User: An arginine flanked by aromatic residues marks a site on my target, the DUF4377 domain-containing protein from Leeuwenhoekiella.

Target sequence: MKHILTLVLLCICLFSCTNDDDEDSQTVNLKVNHYRNTGVGEGQYLTLLIQEEEAIGSSEWSRLYRPIEDFNYVPGKIYDLTVEKMKVKNPPADGSSIRYKLIRINNTEDVDADTTFEIDLKSHGNNFVRLDSGFSILNEIEIDCNLLCDEMTQKLETQDRVIGNFKHAFPNGIVLLAIN

Starting nanobody: QVQLVETGGGLVQTGGSLRLSCKASGRTSFIDAMGWFRQAPGKERDFVAKIRWSSGSTTYADSVKGRFTISRDNASNMVYLLMNNLKPEDTAVYYCAASDGYFGRLLDTRDYQYWGQGTQVTVSS

The two are predicted to dock like this:
Amino acid sequence: MKHILTLVLLCICLFSCTNDDDEDSQTVNLKVNHYRNTGVGEGQYLTLLIQEEEAIGSSEWSRLYRPIEDFNYVPGKIYDLTVEKMKVKNPPADGSSIRYKLIRINNTEDVDADTTFEIDLKSHGNNFVRLDSGFSILNEIEIDCNLLCDEMTQKLETQDRVIGNFKHAFPNGIVLLAIN
Amino acid sequence: QVQLVETGGGLVQTGGSLRLSCKASGRTSFIDAMGWFRQAPGKERDFVAKIRWSSGSTTYADSVKGRFTISRDNASNMVYLLMNNLKPEDTAVYYCAASDGYFGRLLDTRDYQYWGQGTQVTVSS
Repeated sequence: MKHILTLVLLCICLFSCTNDDDEDSQTVNLKVNHYRNTGVGEGQYLTLLIQEEEAIGSSEWSRLYRPIEDFNYVPGKIYDLTVEKMKVKNPPADGSSIRYKLIRINNTEDVDADTTFEIDLKSHGNNFVRLDSGFSILNEIEIDCNLLCDEMTQKLETQDRVIGNFKHAFPNGIVLLAIN
Repeated sequence: QVQLVETGGGLVQTGGSLRLSCKASGRTSFIDAMGWFRQAPGKERDFVAKIRWSSGSTTYADSVKGRFTISRDNASNMVYLLMNNLKPEDTAVYYCAASDGYFGRLLDTRDYQYWGQGTQVTVSS
């Protein structure tokens, strides 16, 4: 048996393993913003706000309607992540074929407690505010509406679009500063 | 990075037909959906149609249902918009758009990450 044939077979086996990774997944960098926004897919969602690769550092943020797997999001932090971007086999007919999985957190940055941001409280006939034992967005983010509770309720009943201006109220709440 | 190039715009009479094409190139393996938007002078960019890349599922704006057909050719990374029974109100710059994996209804410009430079469609009375 010739030693050359054995080495050639080993080399062939090593090369065939790399092609599947290139088709099904790719490593990308993401920036994740310090607050979530509302959106409508098959239902109502809180979305991460992300920038991918060349979009990092721009003024525009994209909505991500699925969680990043293995990533525990904490509001009030801007994250720099490395993630695996993966294609889903047999996605639902009107569903996304793309998923993200955390590889590593490269950096986190706490935002100033007085940092303000806007959240759509109602858009296109979709009211994202819930009232149970208090006001919240989708039973996930507690709203301290302070002196604006009645104004918020009135605008949610009478307007097609309502935008709230907020600051963080850690660990998992927000304070309403103004309504538009 | 995805690059999108539209072709097929032009001048057509009311009742006529046009077929727009959009070629996607670059990092196209993660395209999740493609769509068409249009912008008339002085107006915002409005949704026209979208198609999910893997399933072929389509969605249309009410104003174009029954007249426009979106389709795709996955092998060539092309998306098409066949526009039949054109009206003067269809006059606009038409933009191709692509989304690379953000789940949503994809009816809003904010749901799309990549854009072509646009092609003019003019429908004369």

How do they meet?

Reply: That arginine is target R63, which lies near the binder's CDR3. CDR1 rests against the target strands carrying Q26 and K85, while CDR2 reaches the loop around target D94. Every structure and outcome here is a computed view of the interface, not a laboratory measurement.

User: Call the best design so far the parent. Does mutant F30T+R110Y bind less or more avidly than the parent?

Reply: Less avidly, by prediction. Binder F30 originally nestles among target S25, Q26, K85, M86, K87 and I98, while binder R110 pairs with target D120. The mutant has no reliable placement. Losing the phenyl ring may hurt, but neither mutation is isolated.

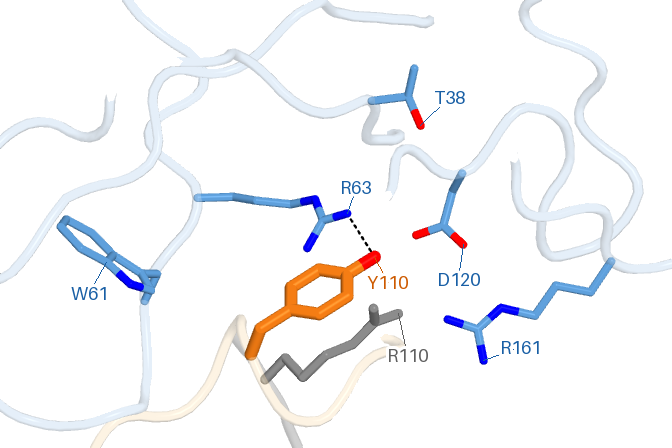
Binder R110Y near target W61, R63, D120 and R161, with the old side chain gray, the new one orange and target residues blue. These views use one predicted model apiece and draw its polar contacts as dashes; a bond that most other predictions lack is treated as absent in the text.

User: Suppose F30S+R110K is introduced. What happens to binding?

Reply: It is predicted to weaken, again without a dependable pose. Lysine keeps the charge at binder position 110, so suspicion falls on serine being too small to replace F30, though both mutations could contribute.

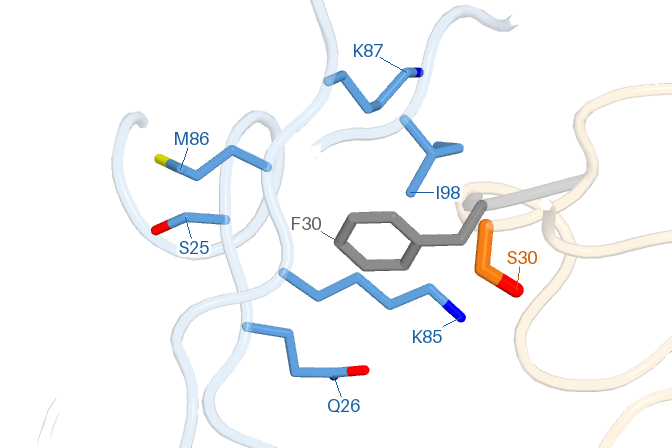
Binder F30S, overlaid on the parent's pose, beside target Q26, K85, K87 and I98.

User: I'm thinking about D100K+D111M. Worth it?

Reply: Probably not; predicted binding falls. In the parent, binder D100 forms a salt bridge with target K85, and binder D111 grazes target R63 and Y65. The mutant's contacts are uncertain, but making the loop more positive near those basic residues may be unfavorable.

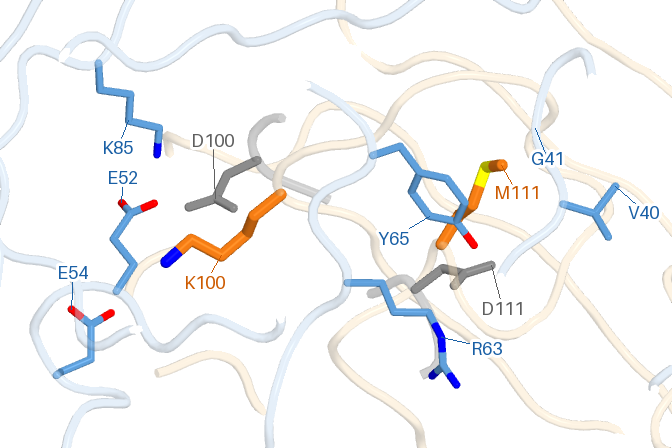
Binder D100K+D111M with target E52, R63, Y65 and K85.

User: What affinity change is expected for Y102G?

Reply: A predicted increase, making this the new parent. Binder Y102 lies against target S62, R63, L64 and Y100; glycine gives that up and forms a backbone hydrogen bond to target S96. Less bulk and more backbone freedom may let CDR3 settle better.

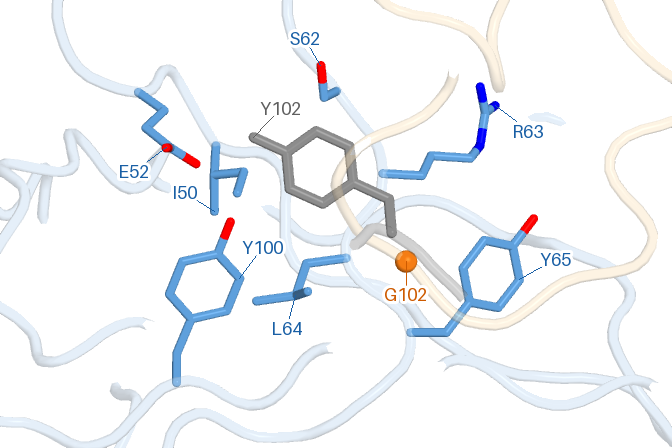
Binder Y102G with target S62, R63, L64 and Y100.

User: Does F30W+S55G bind less or more avidly than this parent?

Reply: Less avidly, as modelled. Binder W30 keeps most of the phenylalanine's contacts and hydrogen-bonds to target Q26, but loses target D24. Binder G55 forfeits serine's hydrogen bond to the target A93 backbone. Either the larger ring or the lost bond could be responsible.

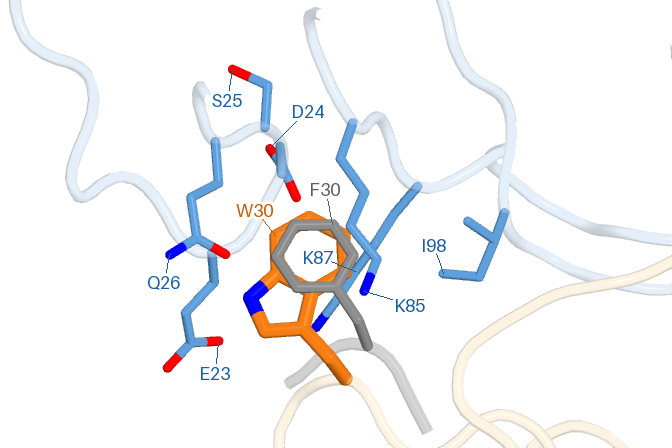
Binder F30W with target D24, Q26, K85, K87 and I98.

User: Suppose the binder carries F103L. What happens?

Reply: Predicted binding weakens. Binder F103 sits against target Y45, Y65, R66, G95 and S96, whereas the leucine mutant cannot be placed with confidence. A flat ring probably suits those tyrosines and the loop backbone better than a branched chain does.

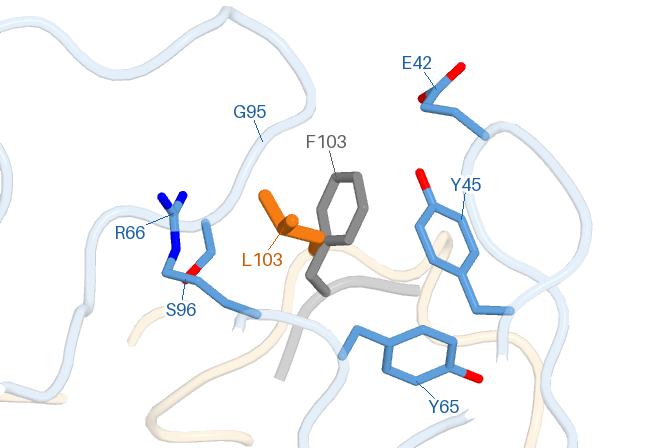
Binder F103L with target Y45, Y65, R66 and G95.

User: How about F103Y? Worth it?

Reply: Not for binding; little change is expected, so the parent stays. Of the phenylalanine's partners, binder Y103 retains only target Y65. An aromatic ring seems acceptable, although the contacts don't explain why reduced packing costs so little.

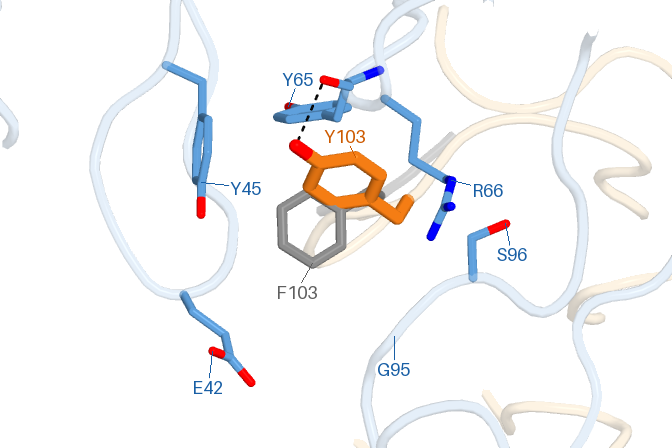
Binder F103Y with target E42, Y45, Y65 and S96.

User: What is the expected affinity change for G101E+F103Y?

Reply: A computed increase, and both mutations carry forward. Binder G101 only brushes target I98, but E101 hydrogen-bonds to target S96 and the Y65 backbone. Binder Y103 keeps the phenylalanine's partners except target R66. Elsewhere, binder D111 gains a salt bridge to target R63, while binder D32 loses its bonds to target S96 and S97. Since F103Y alone changes little, the glutamate probably drives the gain by bridging two target loops, perhaps helped by the tyrosine.

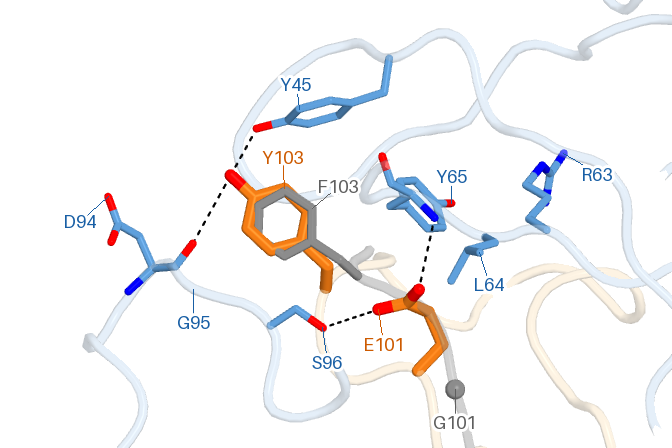
Binder G101E+F103Y with target Y45, Y65, G95 and S96.

User: Is D32F a less or more avid binder?

Reply: Less avid, in the prediction. Binder D32 now hardly reaches target S97, and phenylalanine does pack there. However, despite new hydrogen bonds elsewhere, binder F30 loses contact with target M86 and binder R105 with target G41. The added bulk may shift the fit.

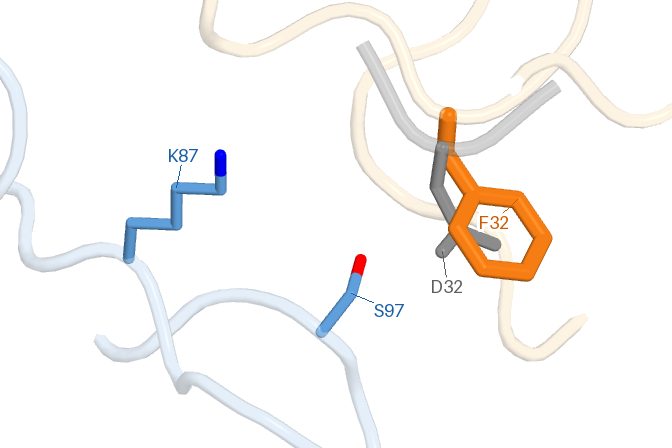
Binder D32F with target K87 and S97.

User: If Y114L goes in, what happens to binding?

Reply: Hardly any change is predicted, and the parent stays. Binder Y114 hydrogen-bonds to target K85, while leucine finds no lasting partner. That bond appears to contribute little.

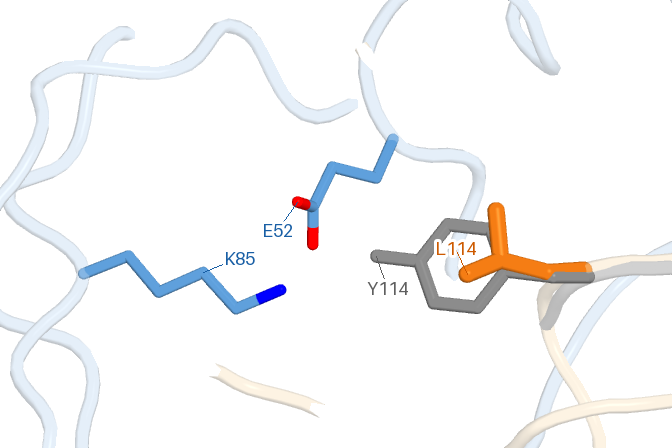
Binder Y114L with target E52 and K85.

User: I'm considering R110L. Worth it?

Reply: Probably, yes. A gain is predicted, and it becomes the parent. Binder R110 pairs with target D120 but sits close to the positive target residues R63 and R161. Leucine keeps the backbone hydrogen bond with R63 and packs against target W61 and R63; binder D108 also gains a bond to target H124. Relieved repulsion and nonpolar packing plausibly outweigh the lost salt bridge.

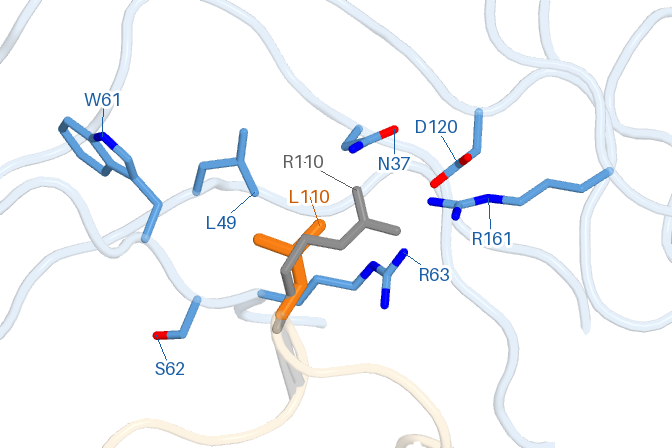
Binder R110L with target W61, R63, D120 and R161.

User: What affinity change should I expect from S29N+Y112D?

Reply: A large predicted decrease. In the parent, the backbone of binder S29 bonds to target K87, and binder Y112 just skims target S62. No trustworthy pose emerges for the mutant. Those modest contacts don't explain such a drop; the tyrosine might support CDR3's shape, but the two mutations can't be separated.

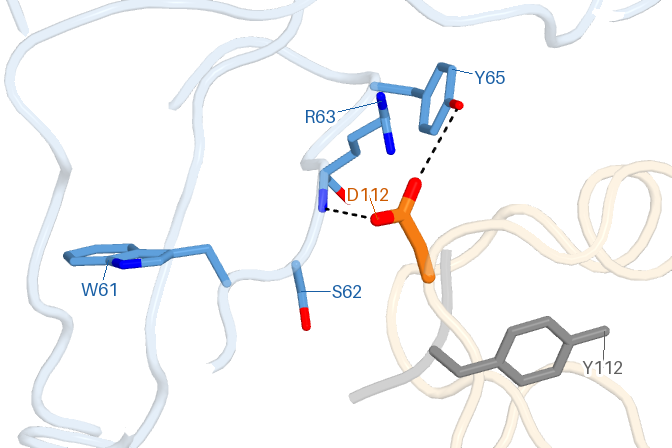
Binder Y112D with target W61, S62, R63 and Y65.

User: Does F30Y+D100S bind less or more avidly?

Reply: About equally, by prediction, so neither mutation is kept. Binder Y30 hydrogen-bonds to target Q26 and still covers K85, K87 and I98, though its packing is narrower. Binder S100 loses the salt bridge to target K85 but also escapes the like charge of target E52. These trades may cancel.

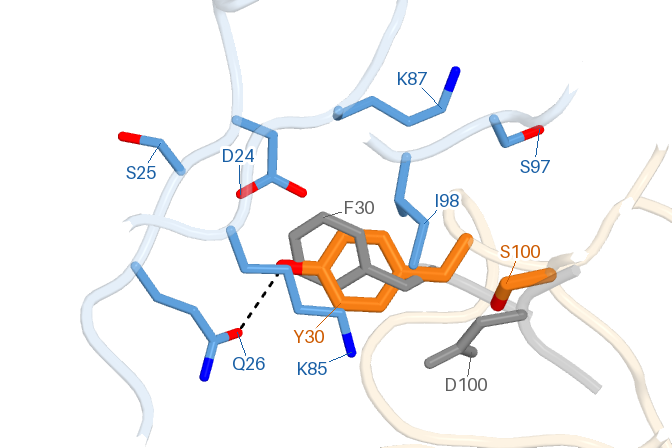
Binder F30Y+D100S with target Q26, K85, K87 and I98.

User: Suppose R105L+Q113L is introduced. How does binding respond?

Reply: It is predicted to improve, and both mutations join the parent. Binder L105 keeps arginine's backbone bond and packing with target V40, exchanging target G41 for H124. Binder L113 extends glutamine's contact with target S62 to I50 and E52. Nonpolar packing may help at either position, but neither leucine can take the credit alone.

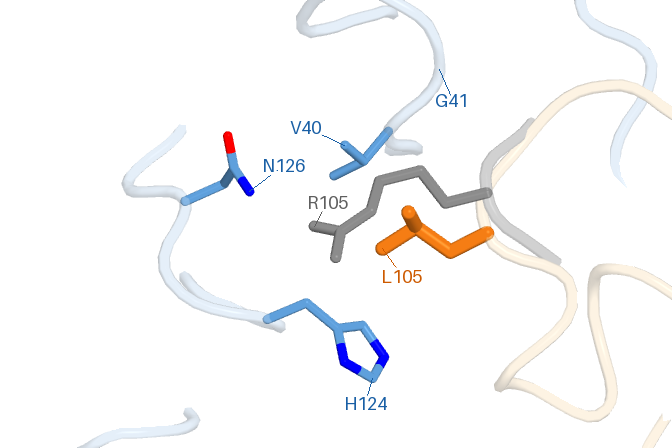
Binder R105L with target V40, G41 and H124.

User: What is the expected affinity change for D100G+T109I?

Reply: None to speak of is predicted, so the parent stays. Binder G100 sheds both the attraction to target K85 and the repulsion from target E52, and scarcely meets target I98. Binder I109, like the threonine, only grazes target W61 and E60. The aspartate again looks dispensable.

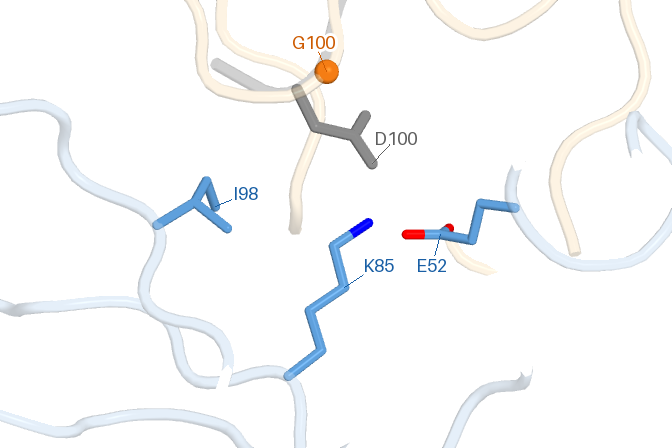
Binder D100G with target E52, K85 and I98.

User: Which design comes out best overall?

Reply: The one carrying G101E+Y102G+F103Y+R105L+R110L+Q113L, all in CDR3. It is predicted to bind far better than the start, with a confidently modelled interface.

Final sequence: QVQLVETGGGLVQTGGSLRLSCKASGRTSFIDAMGWFRQAPGKERDFVAKIRWSSGSTTYADSVKGRFTISRDNASNMVYLLMNNLKPEDTAVYYCAASDEGYGLLLDTLDYLYWGQGTQVTVSS

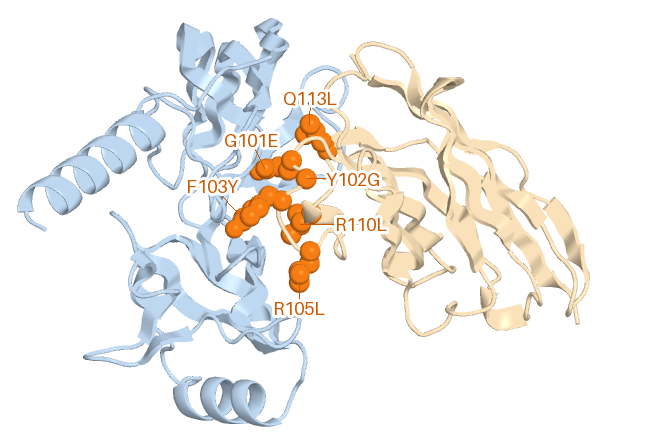
The whole final complex, with the target pale blue, the binder pale orange and side chains that differ from the start as orange spheres.

User: So what does this target want from a binder?

Reply: The predictions favor two aromatic anchors: binder F30 against the target patch around K85, K87 and I98, and phenylalanine or tyrosine at binder 103 against target Y45 and Y65. Beside that second ring, they favor glycine at 102 and, in combination with Y103, a glutamate at 101 that hydrogen-bonds to target Y65 and S96.

They also favor leucine over arginine at binder 110, facing target W61 and R63, and leucines at binder 105 and 113 as a pair. Binder D108 and D111 complement target R63 with negative charge, while binder 100, 109 and 114 appear more forgiving.

The predictions argue against leucine at binder 103 and phenylalanine at 32. Less certainly, because the evidence comes from paired mutations, they discourage small polar residues or tryptophan at 30, along with the combinations D100K+D111M and especially S29N+Y112D.